Interviewer: An aspartate sits on a loop at this site, between an aromatic strand and a helix. The target is a bacterial phosphotyrosine protein phosphatase I domain-containing protein, and the binder is a nanobody, numbered sequentially along its chain.

The target sequence is: MKILFICRGNVGRSQVATELYNQKHPNQASSAGTIVDVPGQKLSERSGATNAIIVMKELSIDMSDNITTQLTQNMLDNYDKVVVMAEPENIPEYLSKSSKFEYWDVLDMRGQDLSITRKLRDQIKELIVQRLD

The starting binder is: EVQLVESGGGLVQPGGSLRLSCTASGMIRSINGMGWYRQAPGNQRELAATIDNRGLILYADSVKGRFTISRDKNTVYLQMNSLKPEDTAVYYCHLRDKIPRGLVKSYWGQGTQVTVSS

Modelled complex:
């Protein structure tokens, strides 16, 4: 199943979910953000991605060279399901009204300490198993 | 309309304890989570503790081991022990209510002042 994972900035939640899903389902998921500051920037260059990169390295997954992608409406056409973890005020209407839309209430990783970020990573892993497998 | 009523703030000496409570009322559909954020003067609002409807509990490292969050239906509590001057802040109750399409809506209390001072 092809899945598009979406958060606000595409530096934490959506990147983590994509890597975890693709570990079991190679090349089946991609990610984007609803409000991306600098599209195409490497995660290693984003201070807000630091703890997400660390907790994923604990699972032997290196996200350092992943890039940020700005969501566009036509991207939805390429996926079977769109999983959104952005705050509702940051979700465009075309996304929330799509028949492919599924929402996961996962707190933003930006600004969180390492232990919270690890628990949010584990929450996403559990949601993948419960909702997508 | 949703209302969050906070209580339990105040002035306390270092090493003291306080228990915050917050009751949610009004047009609540389905609580996904409740918690406490805090904001000291000149700082951004930060998460102190939260508990969701599946029992996932998150604590900031700065409060872990000293604060205990719990929830009974529409009321969330924060037991704050071994209080330090750096815990001085306005504490805001936070509610995540589930709305249509599986989305959540955030509601915030007015805040209650906690002051830890000699």
């Amino acid at each position: 199943m092809k899945i598009l994972f979406i958060c606000r900035g595409n530096v934490g939640r959506s990147q983590v979910a994509t890597e975890l899903y693709n570990q079991k389902h190679p090349n089946q998921a991609s990610s984007a953000g609803t409000i991306v500051d600098v599209p195409g920037q490497k995660l290693s260059e984003r201070s807000g991605a630091t703890n997400a990169i660390i907790v994923m390295k604990e699972l032997s997954i290196d996200m350092s060279d992943n890039i940020t992608t700005q969501l566009t409406q036509n991207m939805l056409d390429n996926y079977d399901k769109v999983v959104v973890m952005a705050e509702p005020e940051n979700i465009p209407e075309y996304l929330s009204k799509s028949s492919k839309f599924e929402y996961w209430d996962v707190l933003d990783m930006r600004g969180q300490d390492l232990s919270i970020t690890r628990k949010l990573r584990d929450q996403i892993k559990e949601l993948i198993v419960q909702r997508l497998d | 309309e949703v209302q969050l009523v906070e209580s339990g703030g105040g002035l306390v000496q270092p090493g003291g304890s306080l228990r915050l409570s917050c009751t949610a009322s009004g047009m609540i559909r389905s609580i996904n989570g409740m918690g406490w954020y805090r904001q000291a003067p000149g700082n951004q609002r930060e998460l102190a503790a939260t508990i969701d409807n599946r029992g996932l509990i998150l604590y900031a490292d700065s409060v872990k081991g000293r604060f205990t969050i719990s929830r009974d239906k529409n009321t969330v509590y924060l037991q704050m022990n071994s209080l330090k001057p750096e815990d001085t802040a306005v504490y805001y109750c936070h509610l995540r209510d589930k709305i249509p399409r599986g989305l959540v809506k955030s509601y915030w209390g007015q805040g209650t002042q906690v002051t830890v001072s000699s």

Designer: None of these binders has been made or assayed, so structures and outcomes alike are predictions.

Interviewer: Could R29F/I99G/G102P boost binding?

Designer: No, it is predicted to reduce binding. Binder positions 29 and 99 make no lasting contact before or after. The proline rests against target F101, but the binder's neighbouring R101 loses its hydrogen bonds to the backbone of target S96 and S98. Proline may constrain CDR3 awkwardly, though the edits cannot be separated.

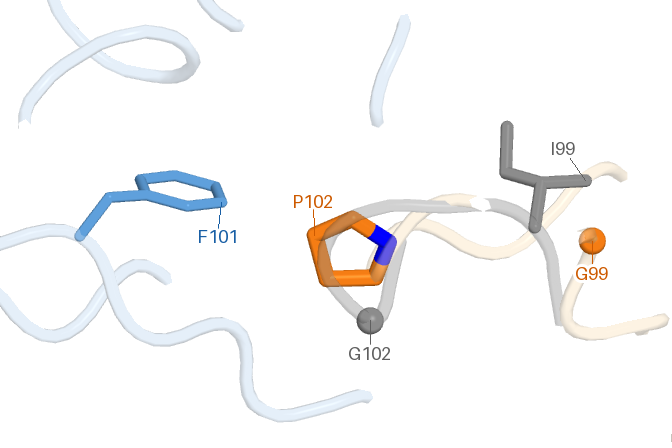
G102P and I99G are shown with target F101, with old side chains gray, new ones orange and target residues blue. In every panel, a dashed line is a polar contact in that particular model; a bond that most other predictions lack is treated as absent in the text.

Interviewer: How does L103A compare with the running best, still the starting design?

Designer: Its predicted affinity falls short. In CDR3, leucine lies against target F101 and Y103, while alanine reaches only Y103, probably leaving that aromatic surface less well covered.

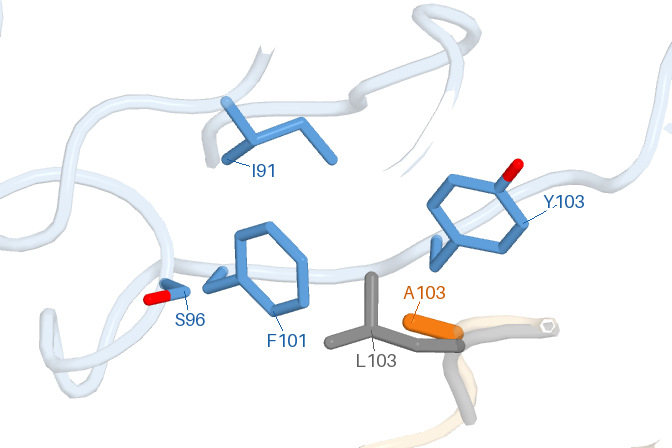
L103A is shown with target I91, S96, F101 and Y103.

Interviewer: What does V104K do to the strength of the complex?

Designer: It is predicted to weaken it greatly. Either CDR3 side chain touches target Y103 and D105, and binder R101 gains contact with target K97, so the contacts don't explain the drop. Lysine may be too long here, despite the nearby negative charge.

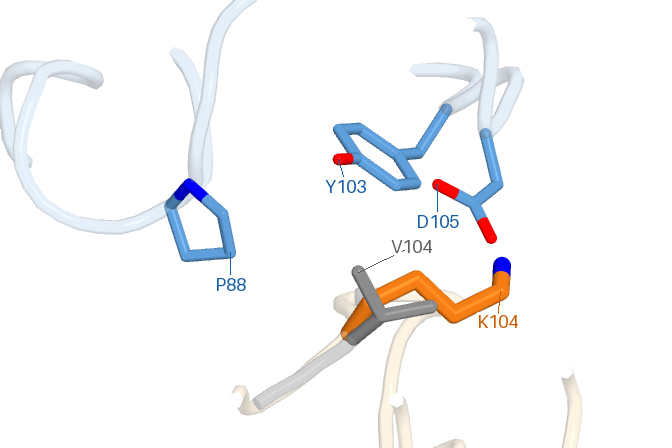
V104K is shown with target P88, Y103 and D105.

Interviewer: Would the R96Y mutant be preferred over the running best?

Designer: No, the running best is expected to bind far better. Binder R96, in CDR3, forms a salt bridge with target D105 and lies against L107. Tyrosine cannot supply that charge, which may be why the mutant has no reliable placement on the target.

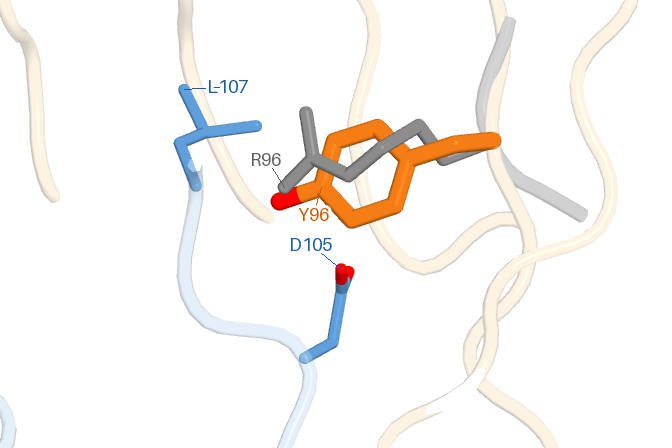
R96Y is laid onto the earlier design's pose, with target D105 and L107.

Interviewer: Would you expect R101Y to destabilise the complex?

Designer: Yes, the modelled complex is destabilised. The arginine hydrogen-bonds to the backbone of target S96 and S98 and leans on F101. Tyrosine only grazes F101, presumably lacking arginine's flexible reach toward backbone carbonyls.

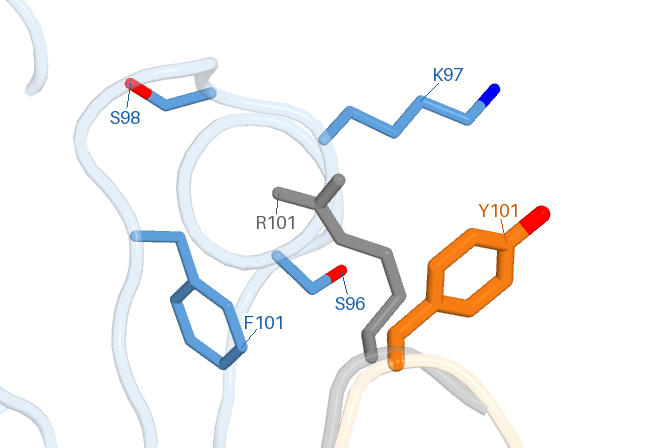
R101Y is shown with target S96, K97, S98 and F101.

Interviewer: Does L58V/L103I/V104N bind more tightly than the running best?

Designer: No, far less tightly, by prediction. Beforehand, L58 in the binder's CDR2 meets target I116 and K119, while binder L103 and V104 span target F101, Y103 and D105. The mutant's position is too uncertain to read contacts from, and no single edit can be blamed.

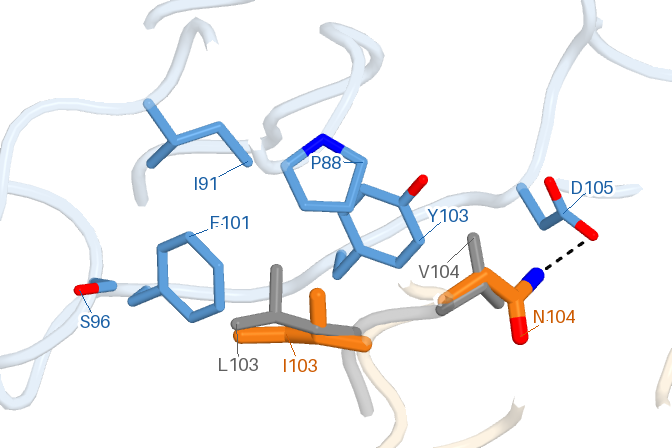
L103I and V104N are shown with target P88, I91, S96, F101, Y103 and D105.

Interviewer: Could V104A boost binding?

Designer: Yes, it is expected to, and this mutant becomes the running best. Valine touches target Y103 and D105, and alanine keeps the D105 contact. Given the lysine result, I infer that space is tight and a lone methyl group lets CDR3 settle more comfortably.

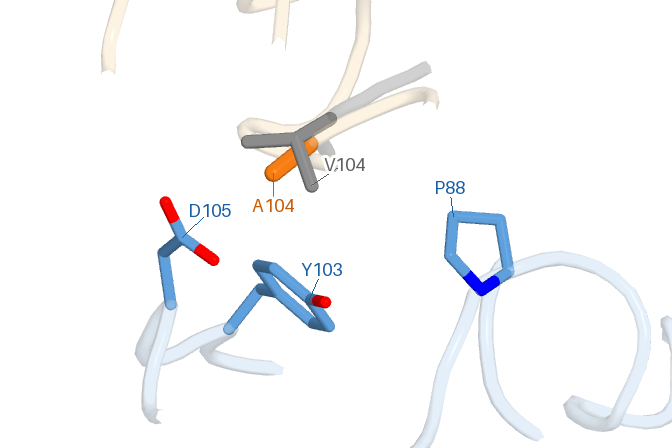
V104A is shown with target P88, Y103 and D105.

Interviewer: How does R54G/L56I/R101G compare with that new running best?

Designer: Its computed affinity falls far short. In the running best, binder R54 brushes target L127, L56 meets target Q123, and R101 engages target S96 and F101. The mutant finds no dependable binding position. Losing R101 fits the earlier tyrosine result, but the CDR2 edits may contribute.

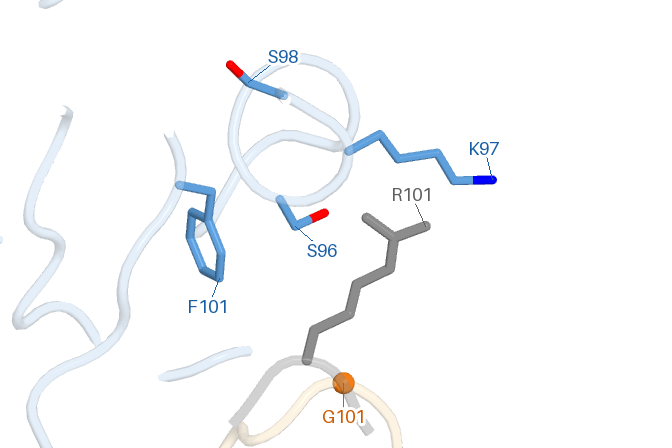
R101G is shown with target S96, K97, S98 and F101.

Interviewer: What does R101H do to the strength of the complex?

Designer: It weakens the modelled complex. The hydrogen bond to the backbone of target S96 disappears, and histidine only skims S96 and F101. It can donate hydrogen bonds, but is probably too short to do so here.

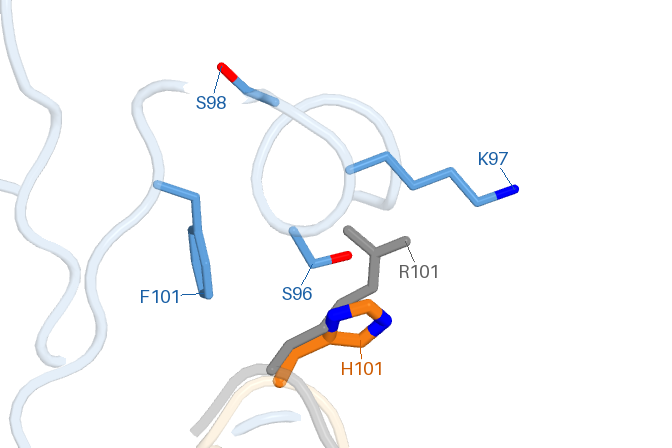
R101H is shown with target S96, K97, S98 and F101.

Interviewer: Would D52Y be preferred for engaging the target?

Designer: No, the running best is predicted to bind much better. Binder D52, in CDR2, makes only glancing contact with target Q123, yet with tyrosine no convincing arrangement emerges. The ring may crowd the interface, or aspartate may support the loop's shape; the contacts don't say.

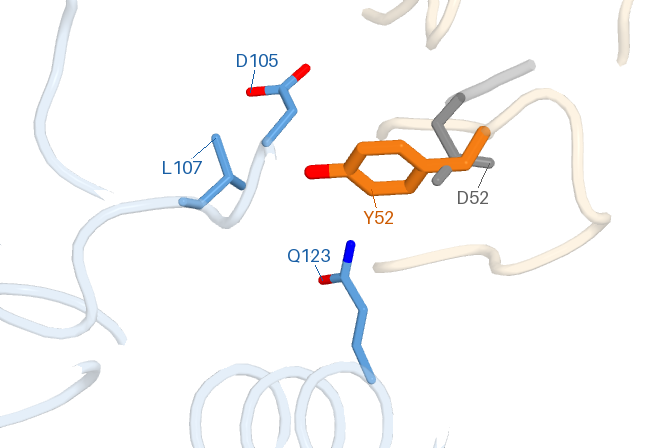
D52Y is shown with target D105, L107 and Q123.

Interviewer: Would you expect L103Y to destabilise the complex?

Designer: Yes, it is predicted to lose stability. In the running best, the leucine touches target P88, F101 and Y103. Tyrosine keeps those, adds target I91 and S96, and hydrogen-bonds to S96. That wider reach doesn't explain the loss, but fitting a rigid ring and burying a hydroxyl may cost more than they return.

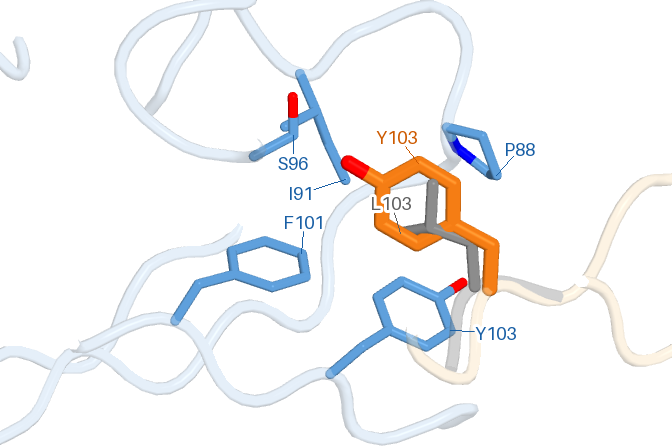
L103Y is shown with target P88, I91, S96, F101 and Y103.

Interviewer: Does the L103I mutant bind more tightly than the running best?

Designer: Yes, it is predicted to, and L103I is carried forward with V104A. Isoleucine meets the same target residues, P88, F101 and Y103. It has leucine's size but branches nearer the backbone, so the gain probably comes from shape. The same edit appeared in L58V/L103I/V104N, which shows how a combination can hide a useful change.

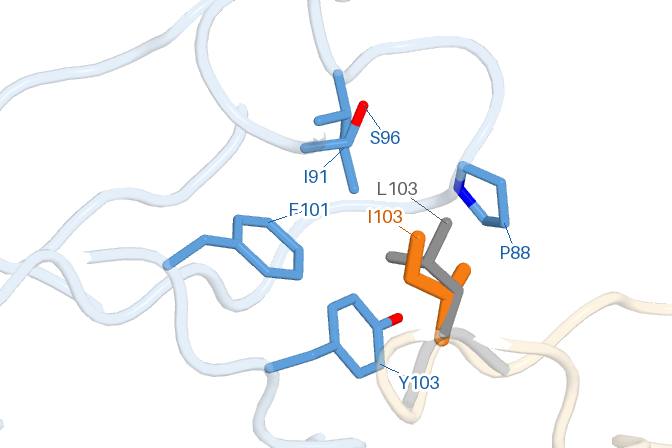
L103I is shown with target P88, I91, S96, F101 and Y103.

Interviewer: Could R96N boost binding?

Designer: No, predicted binding drops sharply. Asparagine is short and neutral, a poor substitute for an arginine that pairs with target D105 and stretches to L107. As with tyrosine, the binder cannot be placed with confidence, suggesting that this arginine anchors it.

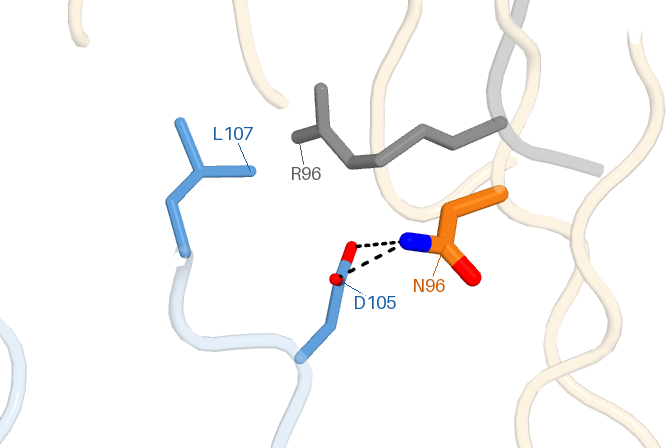
R96N is shown with target D105 and L107.

Interviewer: How does I103F compare with the running best?

Designer: It falls far below it in predicted affinity. Phenylalanine adds target I91 and S96 to isoleucine's contacts, but binder R101 loses its hydrogen bond to the backbone of target S98 and its contact with F101. The ring seems to gain ground at the arginine's expense.

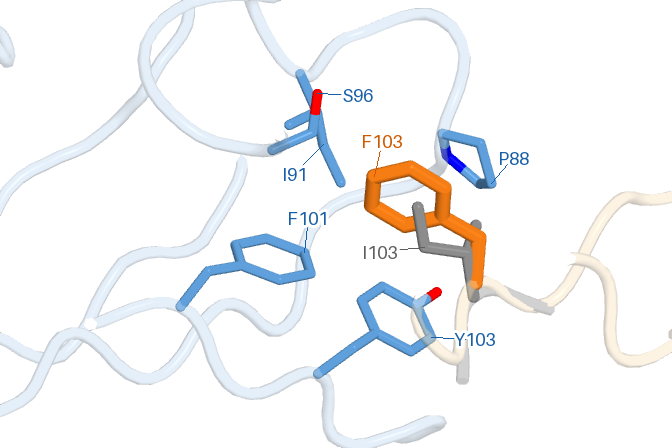
I103F is shown with target P88, I91, S96, F101 and Y103.

Interviewer: What does D52N/R54G/A104I do to the complex?

Designer: It is expected to weaken it severely. Binder position 52 still grazes target Q123, while glycine removes R54's hydrogen bond to target Q130. Isoleucine touches target Y103 and D105, as alanine does in the running best, but binder R96 no longer sits snugly against D105. Crowding at 104 is plausible, though not isolated here.

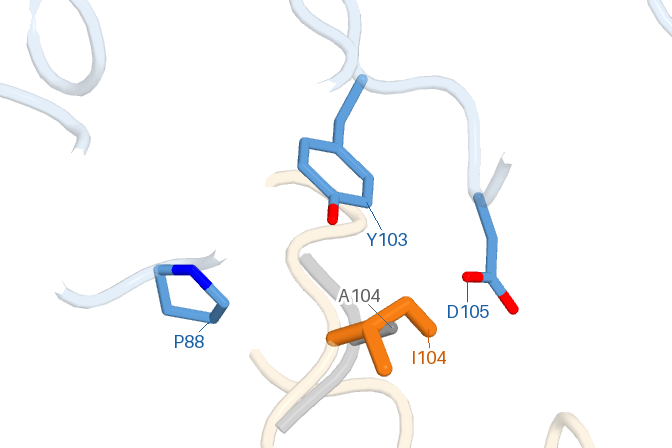
A104I is shown with target P88, Y103 and D105.

Interviewer: Would R54N/L58I/D97L be preferred over the running best?

Designer: Yes, it is predicted to bind better, and all three edits are kept. Binder I58 retains target I116 and K119 and adds L120, while framework L47 gains contact with target I116. Binder position 54 loses its hydrogen bond to target Q130, and binder I57 its backbone hydrogen bond to target K119. Position 97 has no persistent contact either way. Better nonpolar packing on the helix may outweigh those losses, but no edit can take sole credit.

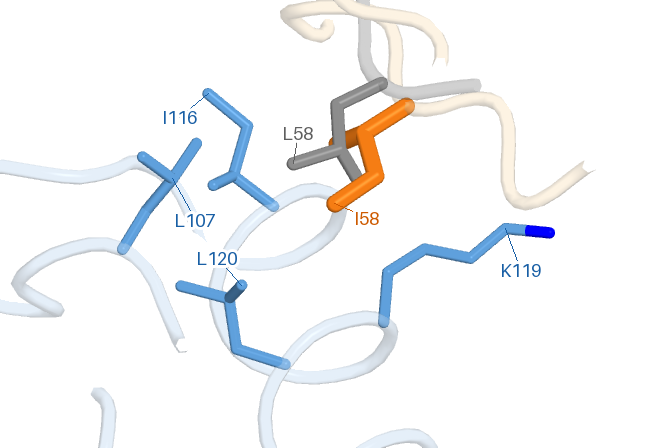
L58I is shown with target L107, I116, K119 and L120.

Interviewer: Would you expect A104P to destabilise the complex?

Designer: Yes, the modelled complex is destabilised a great deal. Proline touches target Y103 and D105 just as alanine does, so the contacts give no explanation. Its ring restricts the backbone and removes the amide hydrogen, either of which might disturb a close fit.

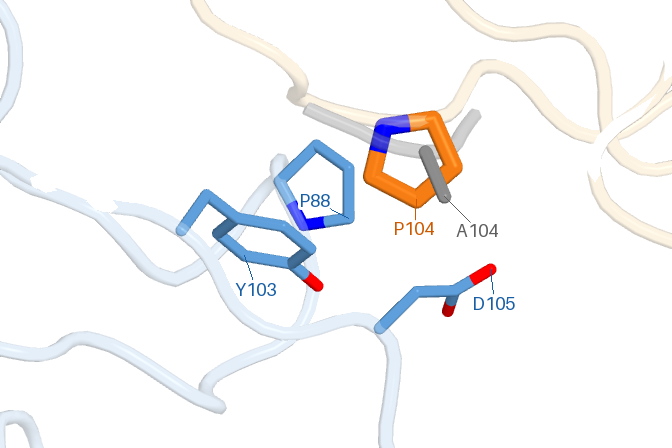
A104P is shown with target P88, Y103 and D105.

Interviewer: Does L56H/R96K/I103M bind more tightly than the running best?

Designer: No, its modelled binding is far weaker. Histidine loses leucine's contact with target Q123. Lysine keeps the salt bridge to target D105 but misses L107, and methionine misses target I91, which isoleucine reaches in the running best. Elsewhere, binder N32 loses its hydrogen bond to target D105, and binder I58 leaves target I116 and L120. Framework Y37 and L47 now meet target L107, and L47 gains a backbone hydrogen bond to target Q112. The whole binder appears to shift, with no one edit identifiable as the cause.

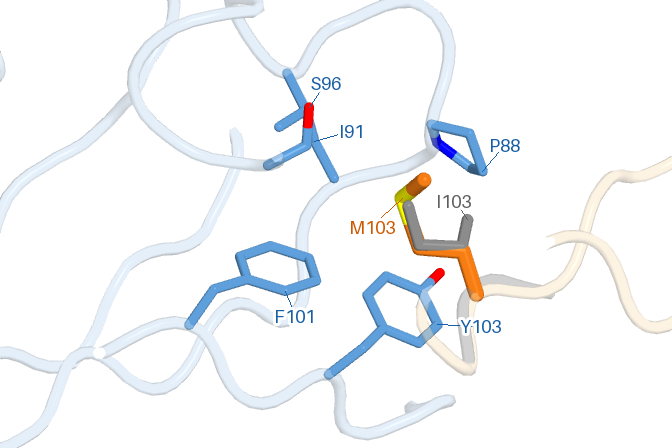
I103M is shown with target P88, I91, S96, F101 and Y103.

Interviewer: Which design is best overall?

Designer: The one carrying R54N/L58I/D97L/L103I/V104A. It is predicted to bind far better than the start, with a confidently modelled interface.

Its sequence is: EVQLVESGGGLVQPGGSLRLSCTASGMIRSINGMGWYRQAPGNQRELAATIDNNGLIIYADSVKGRFTISRDKNTVYLQMNSLKPEDTAVYYCHLRLKIPRGIAKSYWGQGTQVTVSS

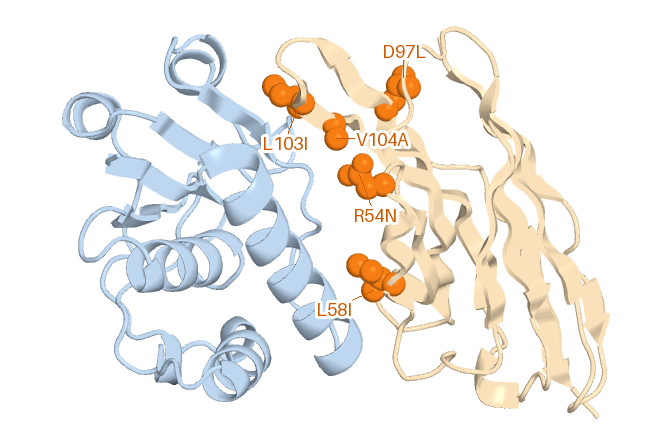
The whole final complex is shown with the target pale blue, the binder pale orange and side chains that differ from the start as orange spheres.

Interviewer: What does this target want from a binder?

Designer: The predictions favor arginine at binder position 96, pairing with target D105 and reaching L107, and at 101, hydrogen-bonding to the backbone of target S96 and S98. They favor isoleucine at binder 103 against target P88, I91, F101 and Y103, with a small alanine at 104.

Along the target's helix, the best design uses aliphatic side chains: I58 against target I116, K119 and L120, L47 against I116, and L56 against Q123. Binder N32 hydrogen-bonds to target D105, and framework D61 and K64 to target S115. None of these positions is varied alone, so their individual worth is less certain.

The predictions argue against replacing either anchoring arginine, against alanine or aromatic rings at binder 103, against lysine or proline at 104, and against tyrosine at 52. On this surface, they favor a side chain that fits over one that simply touches more.